# Mutating a nanobody against a Deinococcus protein

The target is an alkaline shock protein-related protein from Deinococcus. The site is a mostly helical surface with a few loop residues, where hydrophobic side chains lie among acidic and polar ones. The binder is a nanobody, a single antibody domain with three binding loops, CDR1 to CDR3.

Target sequence: MATPEVDISKSVLLDIAATTLEGIEGTEIAAAPLKMGEVIRNQPGSRRPRALRVTREGQDVTVDLGLNVDYGRNLLAVSQQAQRAVRENIELMTGLKVRAVNVAVQGVCLPRGQAS

Starting nanobody: QVQLVESGGGVVQPGRSLRLSCAASGFTSSTIVVGWYRQAPGKQRELVARISRKYGIINYADSVKGRFTISRDNSKNTMYLQMNSLKPEDTAVYYCAAVEWRGGGLPEYHWGQGTQVTVSS

Here is the predicted structure of the unmutated complex.
Amino acid sequence: MATPEVDISKSVLLDIAATTLEGIEGTEIAAAPLKMGEVIRNQPGSRRPRALRVTREGQDVTVDLGLNVDYGRNLLAVSQQAQRAVRENIELMTGLKVRAVNVAVQGVCLPRGQAS
Amino acid sequence: QVQLVESGGGVVQPGRSLRLSCAASGFTSSTIVVGWYRQAPGKQRELVARISRKYGIINYADSVKGRFTISRDNSKNTMYLQMNSLKPEDTAVYYCAAVEWRGGGLPEYHWGQGTQVTVSS
Repeated sequence: MATPEVDISKSVLLDIAATTLEGIEGTEIAAAPLKMGEVIRNQPGSRRPRALRVTREGQDVTVDLGLNVDYGRNLLAVSQQAQRAVRENIELMTGLKVRAVNVAVQGVCLPRGQAS
Repeated sequence: QVQLVESGGGVVQPGRSLRLSCAASGFTSSTIVVGWYRQAPGKQRELVARISRKYGIINYADSVKGRFTISRDNSKNTMYLQMNSLKPEDTAVYYCAAVEWRGGGLPEYHWGQGTQVTVSS
């Protein structure tokens, strides 16, 4: 049967990855790293895009993401958890092959001073 | 709690067709994928066909593309696998599966009891 395949957009892949990461406790998706020109931009309320990028070549997907991780978490373990979960969920929901999930820990979130 | 009951298996000659049914209950918003897997004697369980519920994306194993079709009847909460042009290599126990995922971490698989399909001359 030569039916047309459903075209799987980058927005679907980004949604799967972001939803996966939102459920991993003690992390958040970091802001994308600044380029030199972006460092000089000083706009009120500016919000850089998230450090989450999906690159697709045919049936292969590469995910690049940056995480901020809460203080005291095991950075390697959390990164590996993110890698496994993002790969599994993309492959499960789309059937595409994930070649890599590249994780950069871009920051460590210090505990907020509780009013205590 | 997710419950899955397969039916429609049997013994058929090569080239014939079968339609498997999976009656499902207990699905929640966390039930993200439903599908069919199979396990031949002495082999690992393998994907046959699955549907992402949120995105409507359907995937088939290469070995069944063009011969098998997965579908749903939303009014009856039932999933089907139409199997055409059956080959002896399709002989296996077929399992309906539902995959739960609440965000974060790995998904969790739930399986039915299985229905036997035997294709022999």

All structures and binding outcomes here are computed, not measured. Residues are numbered sequentially along each chain, without an antibody numbering scheme.

In the starting model, all three loops gather around the target's Leu92 and Met93. CDR2 also reaches target Asp15, while CDR3 extends over Thr19, Thr20 and Glu88. Each variant is compared with its parent, the best design so far.

## S52K

Ser52 in the binder's CDR2 rests against the target's Met93. With lysine in its place, the variant is predicted to bind far worse. No reliable pose emerges, but a long, charged side chain may be a poor substitute for serine's compact fit beside methionine.

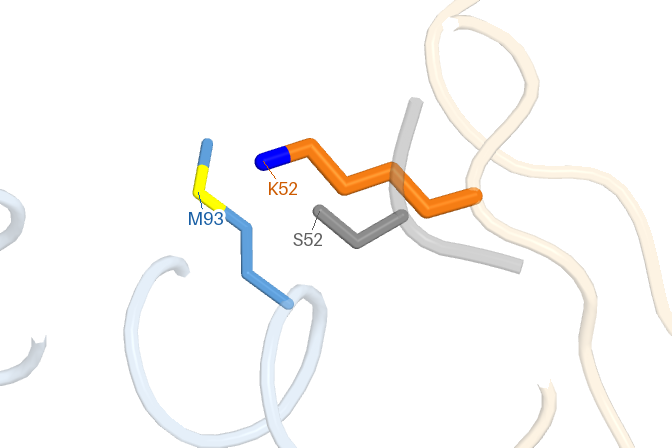
S52K beside target Met93, with the old side chain in gray, the new one in orange and the target in blue. Dashes in these pictures mark polar contacts in a single prediction; the text follows the consensus of the predictions, so the two can differ.

## Y109R

This mutation puts arginine at CDR3's Tyr109, which hydrogen-bonds to target Glu88. Predicted binding gets worse. Arginine could in principle pair with glutamate, but the model finds no convincing arrangement, so complementary charge alone seems insufficient.

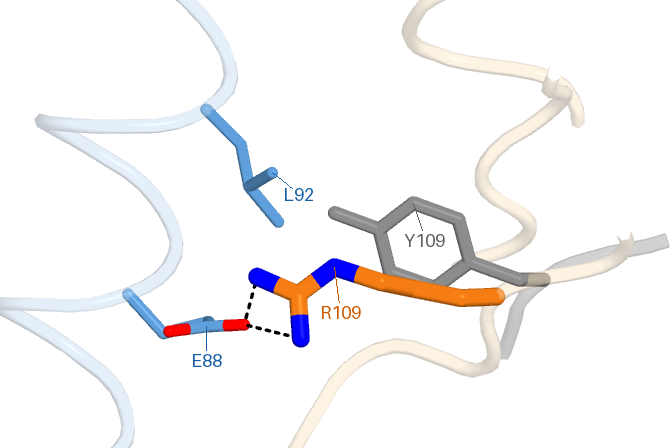
Y109R with target Glu88 and Leu92.

## I32Y

In CDR1, Ile32 touches target Met93 and is replaced by the larger, aromatic tyrosine. The variant is predicted to bind about as well as the parent and is not kept.

Tyr32 still meets Met93. Elsewhere, the backbone of binder Gly104 gains a hydrogen bond to target Gln81, while binder Tyr109 loses its bond to Glu88. These changes may offset each other.

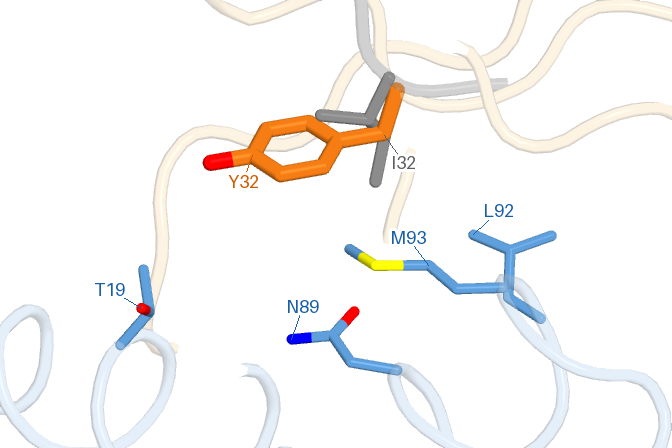
I32Y among target Thr19, Asn89, Leu92 and Met93.

## G105A

Gly105 in CDR3 only brushes the target's Ile24, Ala85 and Asn89. Changing it to alanine leaves predicted binding about the same, and the parent stays.

The alanine grazes target Gln81, Ala85 and Asn89, probably burying too little surface to matter. Hydrogen bonds from binder Asn59 to target Gly95 and from binder Tyr109 to Glu88 disappear without an evident net cost.

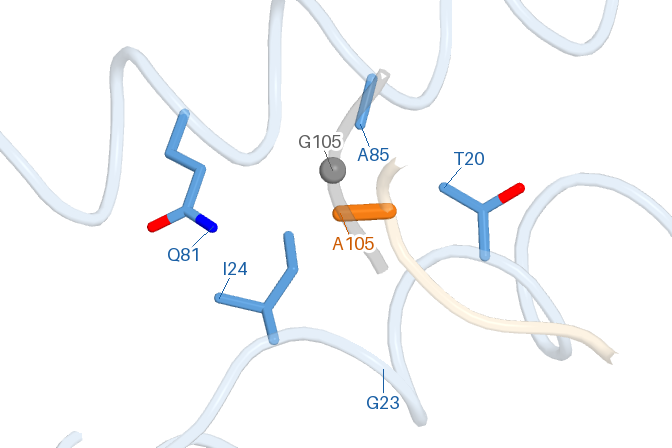
G105A near target Thr20, Gly23, Ile24, Gln81 and Ala85.

## V34I

Isoleucine adds one carbon to CDR1's Val34, which has no lasting contact with the target. The prediction is essentially unchanged, so valine remains. Ile34 makes no steady contact either, which likely explains the indifference.

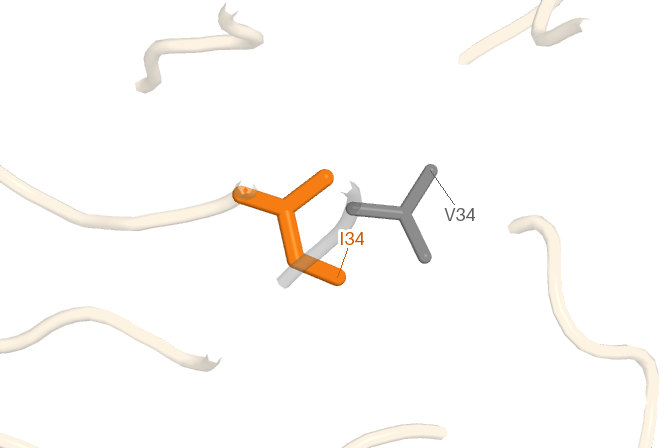
V34I, with no target residue close enough to draw.

## G104H

Histidine replaces CDR3's Gly104, a residue in faint contact with target Thr19, Thr20 and Gly23. This variant is predicted to bind worse, and its placement is uncertain. The loop may need glycine's flexibility here, or may lack room for a ring.

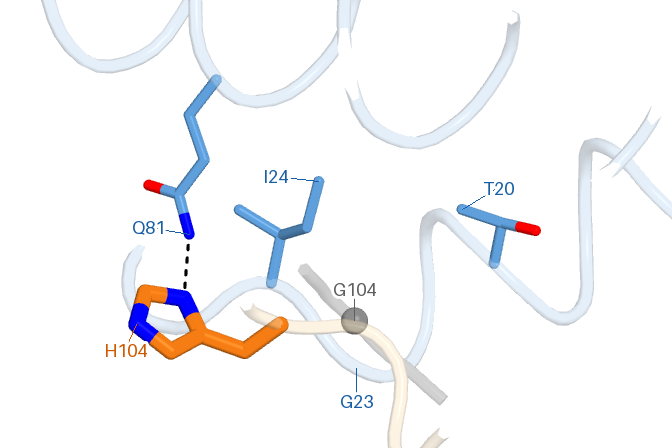
G104H with target Thr20, Gly23, Ile24 and Gln81.

## S52Y

Back in CDR2, the serine against target Met93 becomes tyrosine. Predicted binding is far worse, with no dependable pose to inspect. As with lysine, a plausible reading is that the new side chain cannot reproduce serine's close fit.

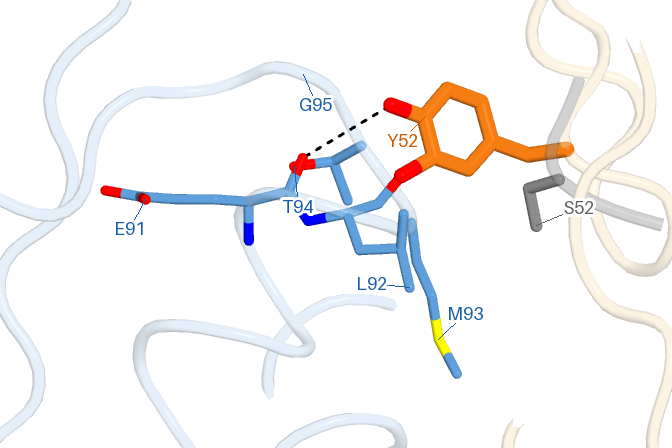
S52Y beside the target stretch from Glu91 to Gly95.

## Y55M

Tyr55 in CDR2 lies against target Val12 and Ile16 and hydrogen-bonds to Asp15. Swapping it for methionine gives a variant predicted to bind worse.

The model does not settle on a pose. Methionine is hydrophobic but has neither ring nor hydroxyl, so it probably cannot serve both the nonpolar patch and the neighboring acid.

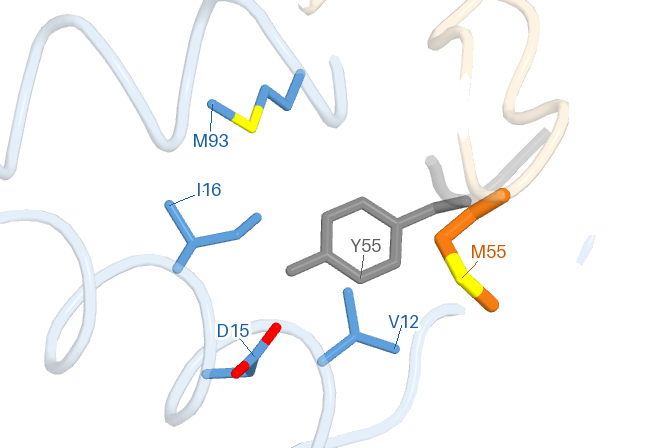
Y55M laid onto the parent's pose, with target Val12, Asp15, Ile16 and Met93.

## R53I

Arg53 sits in CDR2 without any steady target contact, and the mutation trades it for an uncharged, branched isoleucine. The variant is predicted to bind better and becomes the parent.

Ile53 has no steady contact either, but the pose shifts. Binder Tyr55 now packs against target Asp15, binder Trp101 loses its packing with Thr19 and Met93, and binder Tyr109 loses its bond to Glu88. These contacts do not explain the gain, which might come indirectly from the shape of CDR2.

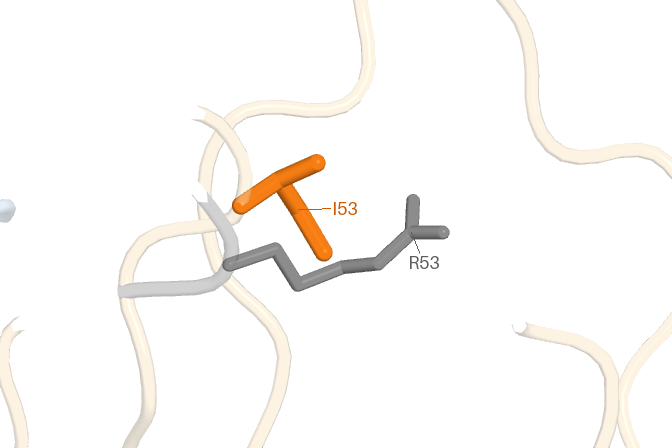
R53I, with no target residue near enough to show.

## S52G

On the parent carrying R53I, glycine removes the Ser52 side chain that meets target Met93. The result is far worse predicted binding and no trustworthy pose. Crowding cannot explain this one. Serine may supply a particular fit or support the loop's shape, which both larger and smaller residues would disturb.

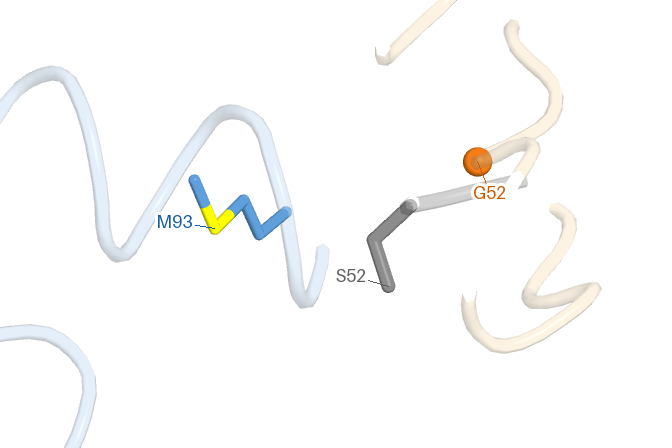
S52G next to target Met93.

## S52L

Leucine offers target Met93 a hydrophobic neighbor in place of binder Ser52. This variant, too, is predicted to bind far worse and cannot be placed reliably. Charged, aromatic, aliphatic and minimal replacements all fare poorly, suggesting that serine's particular size and hydroxyl suit this spot.

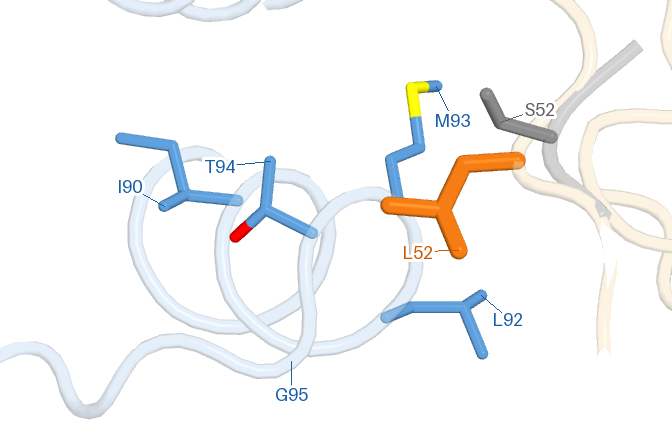
S52L laid onto the parent's pose, with target Ile90 and Leu92 through Gly95.

## I57A

CDR2's Ile57 nestles against target Ile8 and Thr94. Trimming it to alanine makes predicted binding worse.

Ala57 merely skims target Met93, and the pose moves. Binder Lys54 and Tyr55 lose their salt bridge and hydrogen bond to Asp15, and binder Val33 leaves Met93. Trp101 and Tyr109 in CDR3 recover their starting contacts, apparently without compensating. Isoleucine's bulk likely helps hold CDR2 in position.

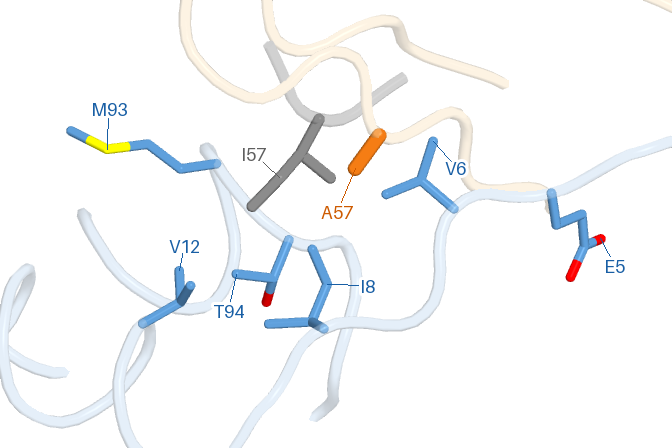
I57A with target Glu5, Val6, Ile8, Val12, Met93 and Thr94.

## I32V

In the current parent, CDR1's Ile32 touches both Leu92 and Met93 of the target. Shortened by one carbon to valine, it yields a variant predicted to bind worse. Val32 keeps Met93 but loses Leu92, while binder Trp101 regains Met93. Reaching across both target residues appears to matter.

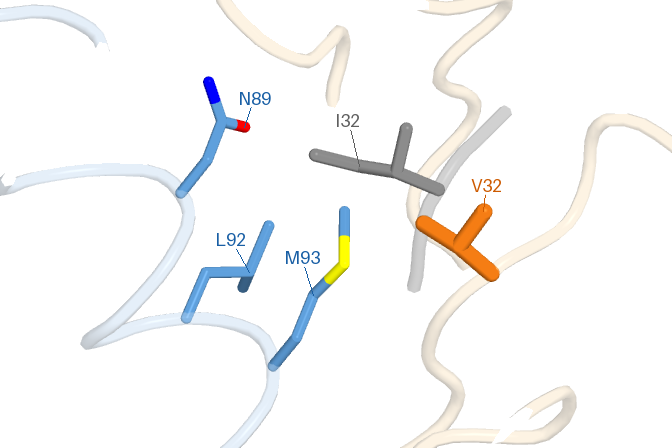
I32V beside target Asn89, Leu92 and Met93.

## N59R

Asn59 in CDR2 hydrogen-bonds to the target backbone at Thr94 and Gly95. With arginine there, the nanobody is predicted to bind far worse.

Arg59 bonds to and lies against Gly95, but the Thr94 bond is gone. In the shifted pose, binder Ile57 gains target Val6 and binder Trp101 regains Thr19 and Met93, while binder Val33 and Tyr55 lose packing with Met93 and Asp15, respectively. Arginine is probably too long to match asparagine's bonding geometry.

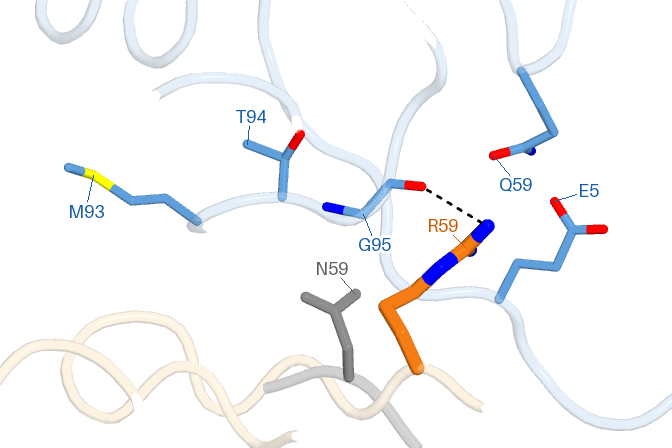
N59R with target Glu5, Gln59, Met93, Thr94 and Gly95.

## K54P

Proline replaces CDR2's Lys54, the salt-bridge partner of target Asp15. The prediction is for worse binding.

Pro54 touches target Met93 in an altered pose, and binder Trp101 also picks up Met93. However, the salt bridge is gone, as is binder Arg50's hydrogen bond to the Leu92 backbone. Both the lost charge and proline's rigidity could contribute.

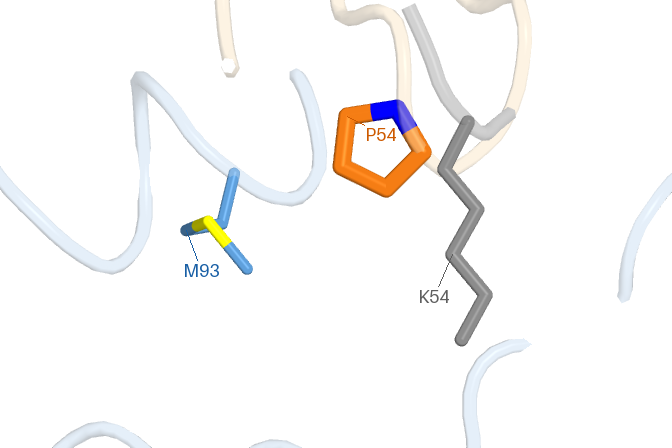
K54P near target Met93, with the parent laid onto the variant's pose.

## V99P

Val99 in CDR3, which leans on target Leu92, is changed to proline. Predicted binding becomes far worse, and no clear pose is found. Proline restricts the backbone and lacks an amide hydrogen, so it may distort the base of the loop.

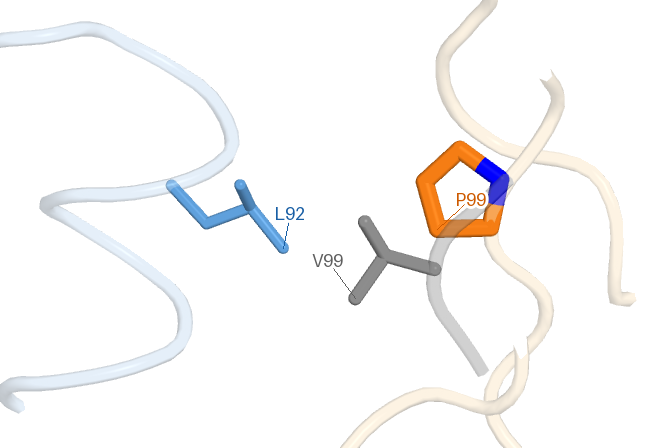
V99P beside target Leu92.

## I32Y with R53I in place

Tyrosine again replaces CDR1's Ile32, this time in a parent where that residue touches target Leu92 and Met93. The variant is predicted to bind better and is carried forward.

Tyr32 keeps both contacts and adds packing and a hydrogen bond with target Asn89. In CDR3, Trp101 regains target Thr19, and Gly104 and Gly105 form backbone hydrogen bonds with target Gly23. Binder Val33 loses Met93. Since the same mutation was neutral earlier, the shift that accompanies R53I probably positions tyrosine to use its ring and hydroxyl.

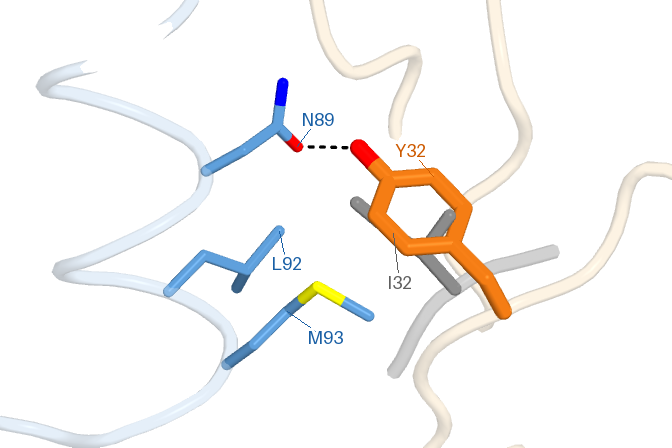
I32Y on the R53I parent, with target Asn89, Leu92 and Met93.

## The resulting design

The best design combines R53I and I32Y. It is predicted to bind far better than the starting nanobody, although its modeled interface is only moderately certain.

Final nanobody: QVQLVESGGGVVQPGRSLRLSCAASGFTSSTYVVGWYRQAPGKQRELVARISIKYGIINYADSVKGRFTISRDNSKNTMYLQMNSLKPEDTAVYYCAAVEWRGGGLPEYHWGQGTQVTVSS

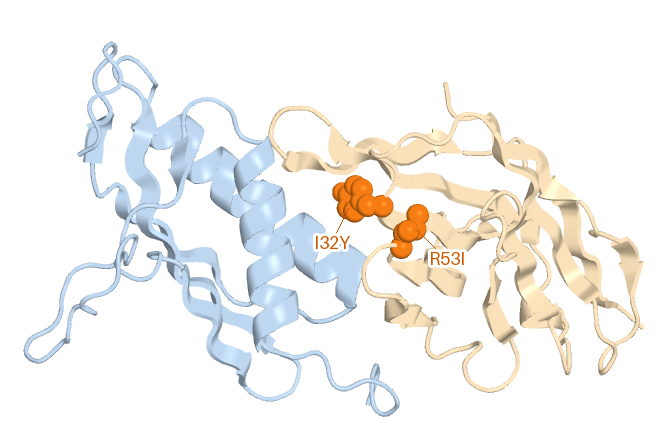
The final complex, with the target in pale blue, the binder in pale orange and the I32Y and R53I side chains as orange spheres.

## What this target wants from a binder

The predictions favor a binder that surrounds target Leu92 and Met93 and adds well-placed polar contacts nearby. Binder Tyr32, Val33, Arg50 and Pro107 cover Leu92, while Tyr32, Ser52 and Tyr55 meet Met93. Position 32 does best with a tyrosine that also reaches target Asn89, provided isoleucine occupies position 53.

In CDR2, the models prefer small, polar serine at 52, lysine at 54 and tyrosine at 55 for target Asp15, and a bulky hydrophobic residue at 57 for Ile8 and Thr94. Binder Arg50 and Asn59 hydrogen-bond to the target backbone. In CDR3, Trp101 and Leu106 lie against the helices, and glycines 104 and 105 bring the backbone close to target Gly23.

The predictions argue most strongly against replacing binder Ser52, lengthening Asn59 to arginine or putting proline at 99. They also disfavor smaller side chains at 32 and 57, proline at 54, methionine at 55, histidine at 104 and arginine at 109.